Mutating a nanobody against a winged helix-turn-helix protein

The target is a winged helix-turn-helix domain-containing protein from a candidate division Zixibacteria bacterium, and the sequence used may be just one domain of it.

Target sequence: MREKIGATAGKIWDTLNDGERVSVSRLPKMVEEKDVIVYQSLGWLAREGKVEYHRKGNGTAVSLVK

Starting nanobody (VHH): QVQLVESGGGLVQAGDSLRLSCAASGLTFSTYIMGWFRQAPGREREFVASIDDEDDTSYGTDSVKGRFAISRDNAKNTMYLQMNSLKPEDTAVYYCAAREIGRYGSGYKYWGQGTQVTVSS

The two are predicted to dock like this:
Amino acid sequence: MREKIGATAGKIWDTLNDGERVSVSRLPKMVEEKDVIVYQSLGWLAREGKVEYHRKGNGTAVSLVK
Amino acid sequence: QVQLVESGGGLVQAGDSLRLSCAASGLTFSTYIMGWFRQAPGREREFVASIDDEDDTSYGTDSVKGRFAISRDNAKNTMYLQMNSLKPEDTAVYYCAAREIGRYGSGYKYWGQGTQVTVSS
């Protein structure tokens, strides 16, 4: 597992920590990282059961699992 | 110096509507995500809605979605929360907040003092 994926997962956690539901497509801009790295990091968090997904129109939002 | 000032709260009856405003100074919407949070007595602060720099919106629960609508007026540097079909469980202090986009923002950094919304049955 690349260290950059781990660091980006931490940034995603911090982004979601206030309980906000955030559009998946907006995360790369919010954490200032390439889409590929962000989606890999999000997959890591999802595999660990740390996030949940929500349908949002034609897209997807994500929040932290309580 | 950033300031966020909420207004528009008050006492209303169930089924009524209210529109909250959040006037921002010291920041511009183009570099921030703006949000509404609420806190009822004895409960944890709860995410209500947010709007980002491209007008992408998000809502905290399905009950809030469909009744509340967040919007903004860039010319006035003001964001709004239209609250329709209000219920007693919507009673809380409502806060507007702002977070930076990118490396500067790990969470909501700026918070208003709050405006009370009370919905009686």

Numbering runs sequentially along each chain, without an antibody scheme. The site on the target spans helix, loop and strand. It offers acidic residues (Asp14, Asp18, Glu20, Glu32), basic ones (Arg21, Arg26, Lys29, Lys56) and the hydrophobic Met30. In the starting nanobody, an acidic CDR2 faces the basic residues, while CDR3 and part of the framework reach the acidic ones.

Every structure and binding effect here is computed rather than measured. Each mutant is made from the current lead and compared with it, beginning with the starting nanobody.

1. What does S58A do in CDR2? Result: It underperforms in silico. The binder's Ser58 hydrogen-bonds to the backbone of the target's Arg21, and alanine has no hydroxyl to do so. Losing that bond is a likely cause, though the mutant cannot be placed reliably on the target.

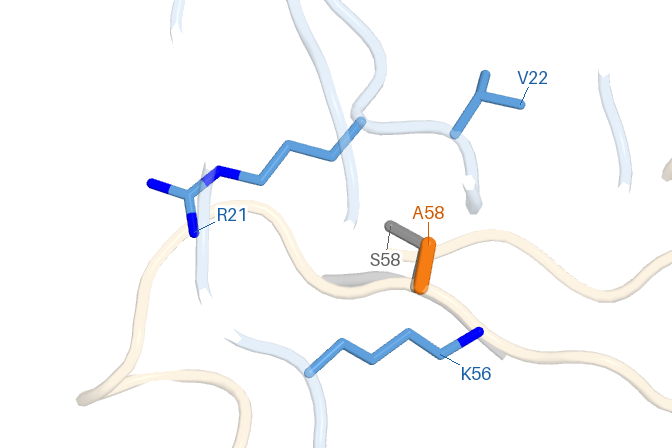
S58A near target Arg21, Val22 and Lys56, with the old side chain in gray, the new one in orange and target residues in blue. Here and below, any dashes link polar atoms that lie close in one sampled model; the text follows the consensus of the predictions, so the two can differ.

2. How do S50R and D53N fare together? Result: The pair comes out behind in the prediction. In CDR2, Ser50 hydrogen-bonds to target Glu20, and Asp53 forms salt bridges with target Arg26 and Lys29. Arginine may crowd the first spot, and asparagine removes the charge at the second, but no dependable structure shows which matters.

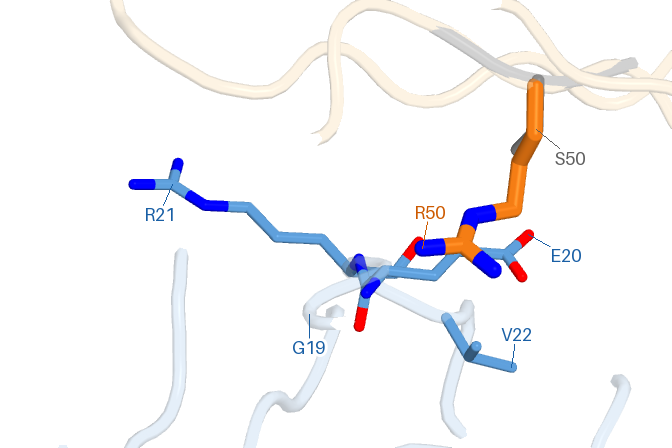
S50R beside target Gly19, Glu20, Arg21 and Val22.

3. What about D52S in CDR2 with G102W in CDR3? Result: This is a predicted loss. Asp52 pairs with target Arg26, while Gly102 makes a backbone-to-backbone hydrogen bond with target Met30. The mutant's placement is uncertain, so the missing charge and the added bulk at a close approach both remain possible causes.

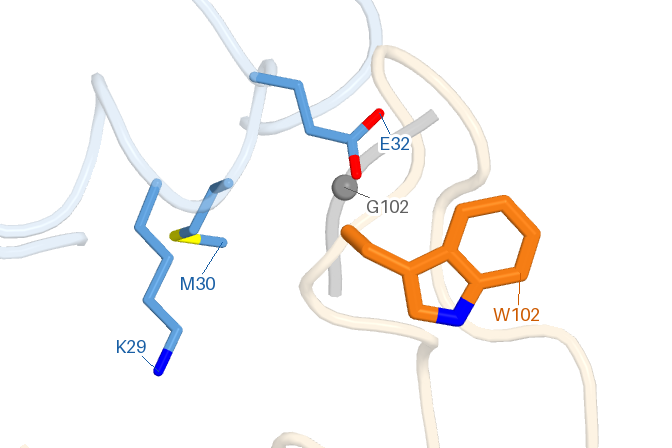
G102W near target Lys29, Met30 and Glu32.

4. What follows from S50V plus G107E? Result: The mutant ranks worse. Valine cannot make serine's hydrogen bond to target Glu20, and glutamate adds negative charge where CDR3's Gly107 grazes target Asp14 and Asp18. Either could hurt, though the new contacts are unresolved.

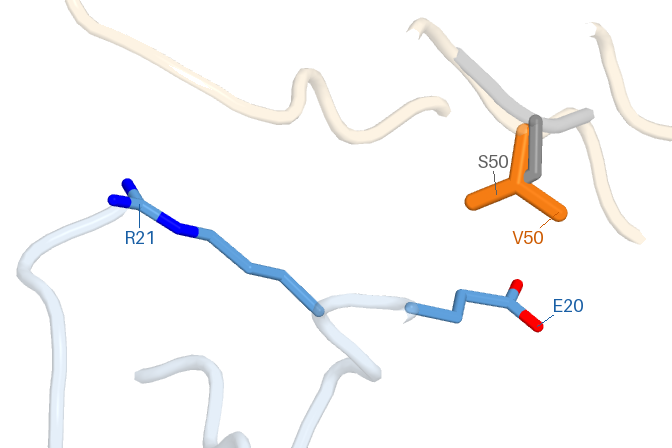
S50V next to target Glu20 and Arg21.

5. How does S58N compare? Result: It is predicted to strengthen binding and becomes the current lead. Where serine bonds to the backbone of target Arg21, Asn58 rests against Arg21 and Val22 and hydrogen-bonds to Ser23 and Lys56. The longer amide, both donor and acceptor, probably reaches partners that serine cannot. The gain survives losses elsewhere: the binder's Ser50 and Arg103 give up hydrogen bonds to target Glu20 and Glu32, and its Ser106 leaves target Asp14.

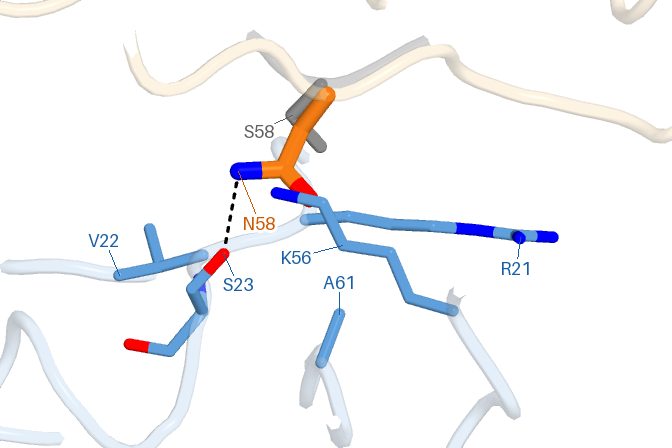
S58N among target Arg21, Val22, Ser23, Lys56 and Ala61.

6. What happens with the aromatic pair D56F and R99Y? Result: The predicted loss is large. CDR2's Asp56 hydrogen-bonds to target Ser23 and pairs with Lys56, while CDR3's Arg99 bonds to the backbone of target Thr15 and pairs with Glu20. Neither ring can form a salt bridge, which may be why no convincing complex emerges.

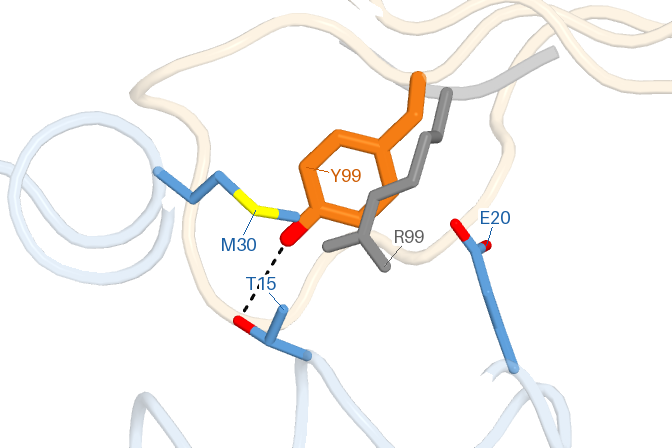
R99Y near target Thr15, Glu20 and Met30.

7. Does R103L in CDR3 make a difference? Result: It ranks worse. Arg103 has no persistent target contact in the current lead, and leucine only brushes target Met30. The contacts do not explain this outcome.

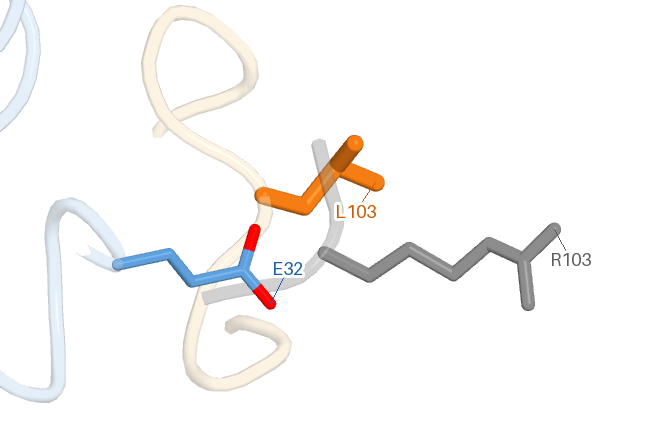
R103L with target Glu32.

8. What if R99Y is combined with I101R? Result: The mutant comes out far behind in the prediction. Arg99's salt bridge to target Glu20 is again removed, and Ile101, which lies against target Lys29, becomes a positive charge that the lysine could repel. The mutant has no trustworthy pose, and the two effects cannot be separated.

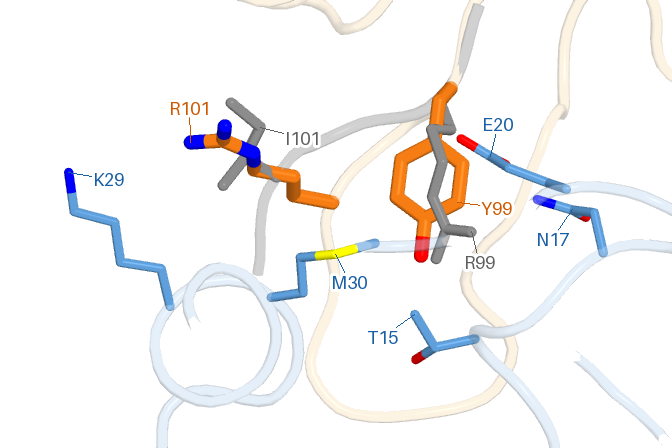
R99Y and I101R with target Thr15, Glu20, Lys29 and Met30.

9. Where do D56Y and R103N leave the design? Result: It underperforms in silico. Tyrosine cannot replace Asp56's salt bridge to target Lys56, while Arg103 has no stable contact to lose. That might point to position 56, but R103L alone also ranks worse, and this mutant's contacts are uncertain.

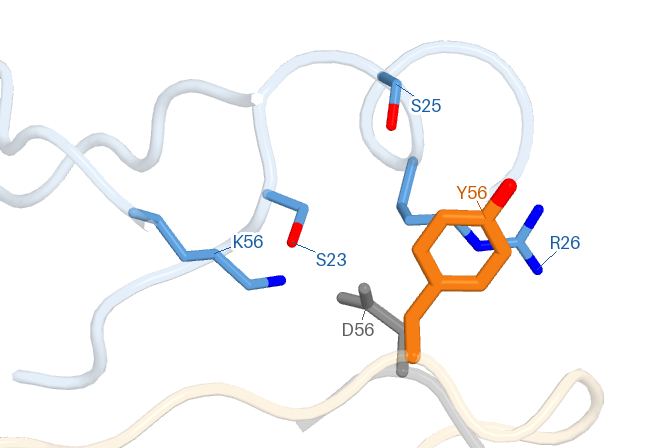
D56Y near target Ser23, Ser25, Arg26 and Lys56.

10. What does the charge reversal R99D do alone? Result: It is predicted to weaken binding greatly. A short acid replaces the long, positive side chain that reaches target Glu20 and the Thr15 backbone. No reliable pose is found, but attraction to Glu20 plausibly turns into repulsion. Both R99Y mutants also fit a need for arginine here.

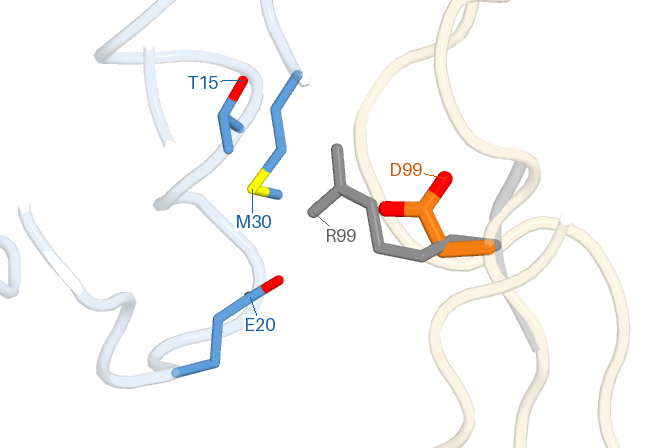
R99D beside target Thr15, Glu20 and Met30.

11. How does CDR2 respond to S50E and T57D? Result: The mutant ranks far worse. Ser50 now just skims target Arg21, and Thr57 uses its backbone to hydrogen-bond to target Lys56. Glutamate at position 50 could be repelled by target Glu20 nearby, but with two mutations and no settled structure, that is only an inference.

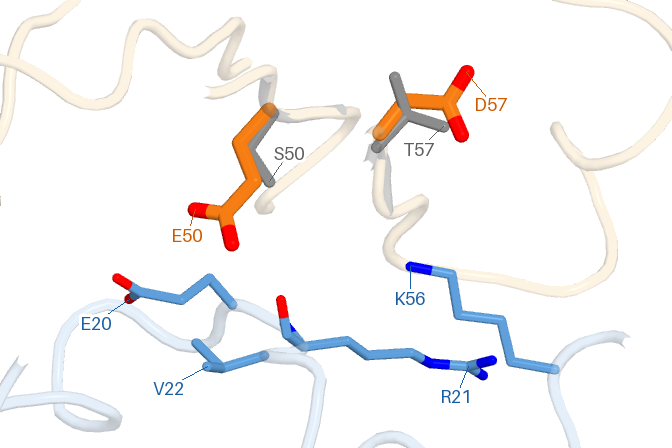
S50E and T57D with target Glu20, Arg21, Val22 and Lys56.

12. What is the effect of N58T? Result: It brings a predicted loss. Threonine is polar, but shorter than asparagine and branched close to the backbone, so it probably cannot span target Ser23 and Lys56 as Asn58 does. Its own contacts cannot be assigned with confidence.

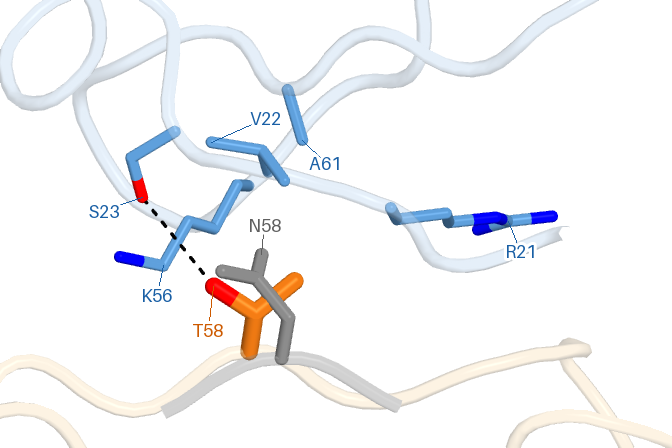
N58T among target Arg21, Val22, Ser23, Lys56 and Ala61.

13. And what of S50Y with T57Y? Result: The pair underperforms by a wide margin in silico. Large rings replace small side chains beside target Arg21 and at the backbone bond to target Lys56. Crowding is a reasonable guess, though the prediction offers no firm arrangement to inspect.

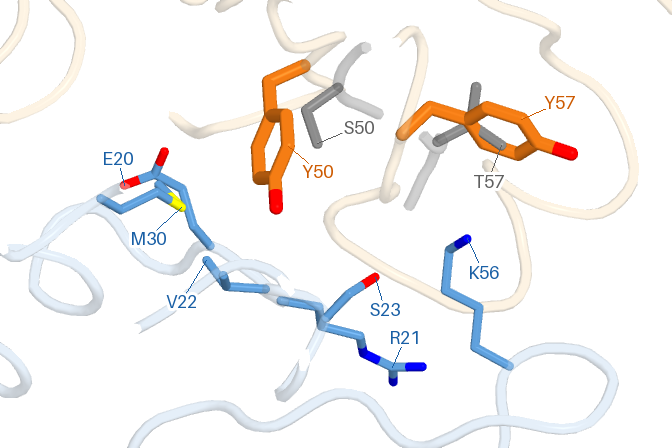
S50Y and T57Y near target Glu20, Arg21, Met30 and Lys56.

14. What comes of S50N in CDR2 and Y104Q in CDR3? Result: The mutant comes out ahead in the prediction, and both mutations join S58N in the current lead. Unlike the loosely engaged serine, Asn50 hydrogen-bonds to target Glu20 and the Arg21 backbone. Gln104 lies against target Lys11, where tyrosine has no lasting contact. Elsewhere, the binder's Asn58 trades its bond to target Ser23 for one to the Arg21 backbone, and its Tyr108 gains one to target Glu20. Either new amide, or both, may be responsible.

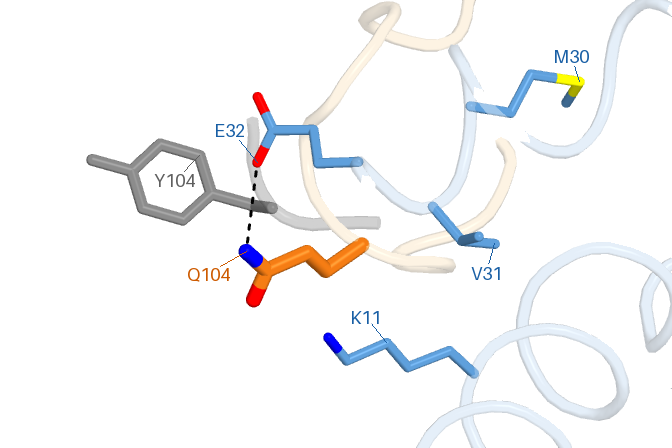
Y104Q with target Lys11, Met30, Val31 and Glu32.

15. How do I33S in CDR1 and Y108R in CDR3 fare? Result: The mutant outperforms the current lead in silico and replaces it. Ser33 keeps little of isoleucine's packing against target Met30, and Arg108 retains none of tyrosine's steady contacts with target Asp18 and Glu20. Meanwhile, the binder's Phe37 settles against target Glu20 and its Asp56 against target Arg26. Its Arg99 moves from target Thr15 to the Asp14 backbone, and its Asn50 loses the bond to target Glu20. The mutated residues' own contacts do not explain the gain, which may come from this rearrangement.

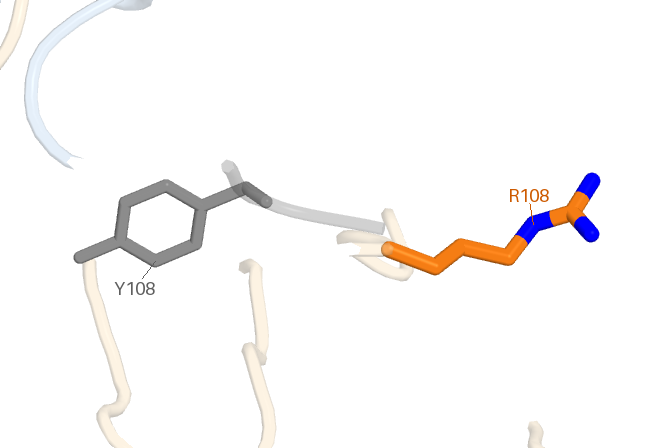
Y108R, with no target residue close enough to be drawn.

16. What does R103Y change? Result: The prediction is essentially level, and the current lead stays. Arg103 now hydrogen-bonds through its backbone to target Glu32, whereas tyrosine only grazes Met30 and Glu32. The binder's Asn58 gains packing against target Val22, so small effects may cancel.

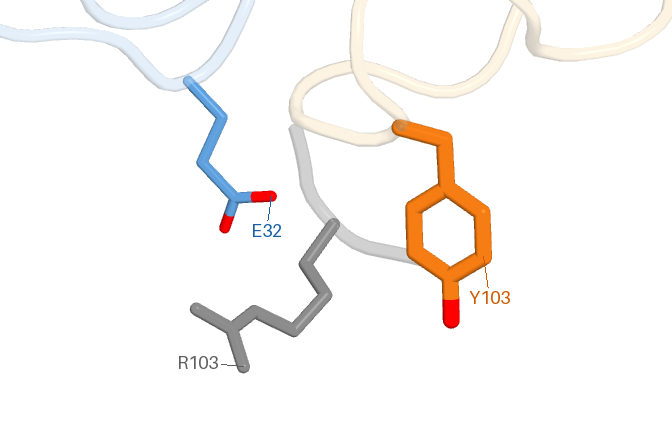
R103Y beside target Glu32.

17. What happens when Y59E in CDR2 accompanies K109F in CDR3? Result: Binding is predicted to weaken sharply. In the current lead, Lys109 forms salt bridges with target Asp18 and Glu20; phenylalanine lies against both without balancing their charge. Glu59 gains a backbone hydrogen bond to target Arg21, which tyrosine hardly reaches, and contacts shift at the binder's Asn50, Asp52, Asp56 and Arg99. The lost salt bridges are a likely cause, though Y59E may contribute.

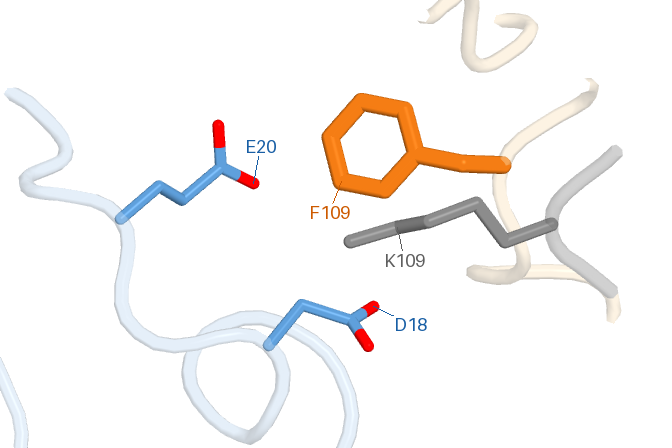
K109F next to target Asp18 and Glu20.

18. How does K109R compare? Result: It ranks worse. Arginine keeps the salt bridges to target Asp18 and Glu20 and adds packing against Asp18, while the binder's Glu44 gains a salt bridge to target Lys66. These contacts do not account for the loss, but positive charge alone seems insufficient to match lysine.

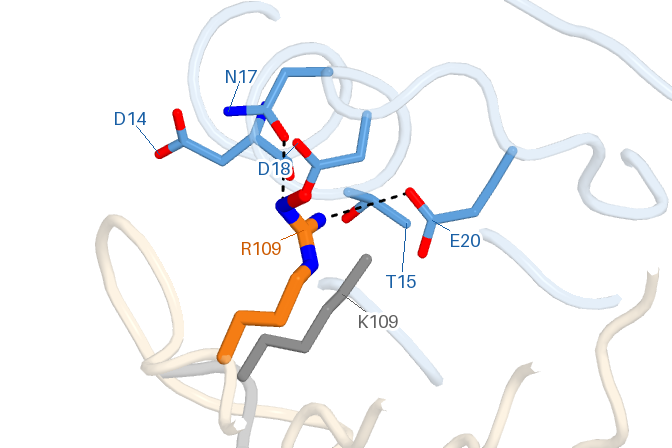
K109R near target Asp14, Thr15, Asn17, Asp18 and Glu20.

19. What do D53E and R103T do together? Result: They come out behind in the prediction. Glu53 preserves aspartate's salt bridges to target Arg26 and Lys29, and the binder's Glu44 again pairs with target Lys66. Thr103 loses the backbone hydrogen bond to target Glu32 and only skims Met30. Since R103Y loses that bond with no clear cost, the contacts leave the cause open.

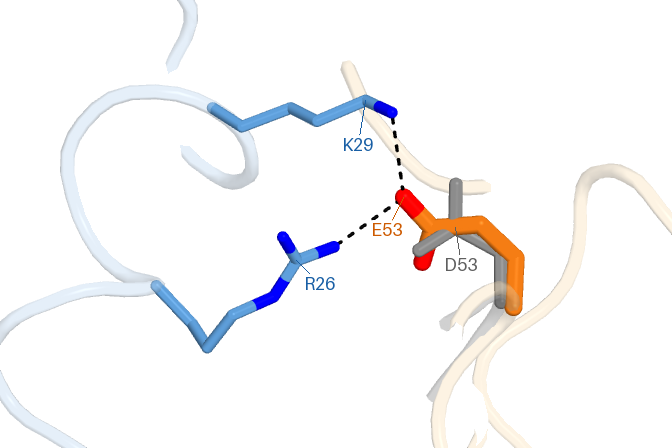
D53E beside target Arg26 and Lys29.

The best design overall is mutant 15, carrying I33S, S50N, S58N, Y104Q and Y108R. It ranks far better than the starting nanobody in the prediction, and its interface is modelled with moderate confidence.

Final sequence: QVQLVESGGGLVQAGDSLRLSCAASGLTFSTYSMGWFRQAPGREREFVANIDDEDDTNYGTDSVKGRFAISRDNAKNTMYLQMNSLKPEDTAVYYCAAREIGRQGSGRKYWGQGTQVTVSS

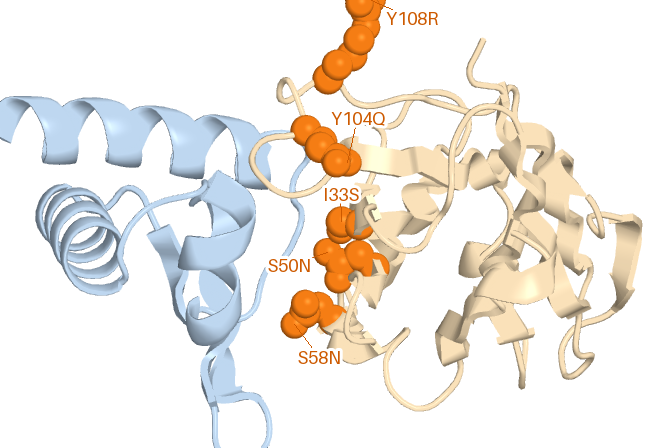
The final complex, with the target in pale blue, the binder in pale orange and side chains that differ from the start as orange spheres.

What, then, does this target want from a binder? The predictions favor matched charges. In CDR2, Asp52, Asp53, Glu54 and Asp56 face the target's Arg26, Lys29 and Lys56. Every mutant that removes one of these charges ranks worse, although each also carries a second mutation. On the acidic side, the predictions favor arginine at binder position 99, which ends up bonded to the backbone of target Asp14, and lysine at 109, paired with target Asp18 and Glu20. The framework's Phe37, Arg45 and Phe47 cover the target loop from Asp18 to Arg21, but are untested by mutation.

Between the charged patches, the predictions favor compact amides that can hydrogen-bond around target Arg21. Asparagine at binder position 58 is supported on its own, and asparagine at 50 in combination with Gln104. Large hydrophobic side chains at 33 and 108 appear dispensable when replaced together, and no replacement tried improves on Arg103. The changes to avoid, as far as the predictions go, are replacing Arg99 or Lys109, neutralizing the CDR2 acids, and putting bulky or acidic side chains at 50 and 57, though that last lesson rests on paired mutations.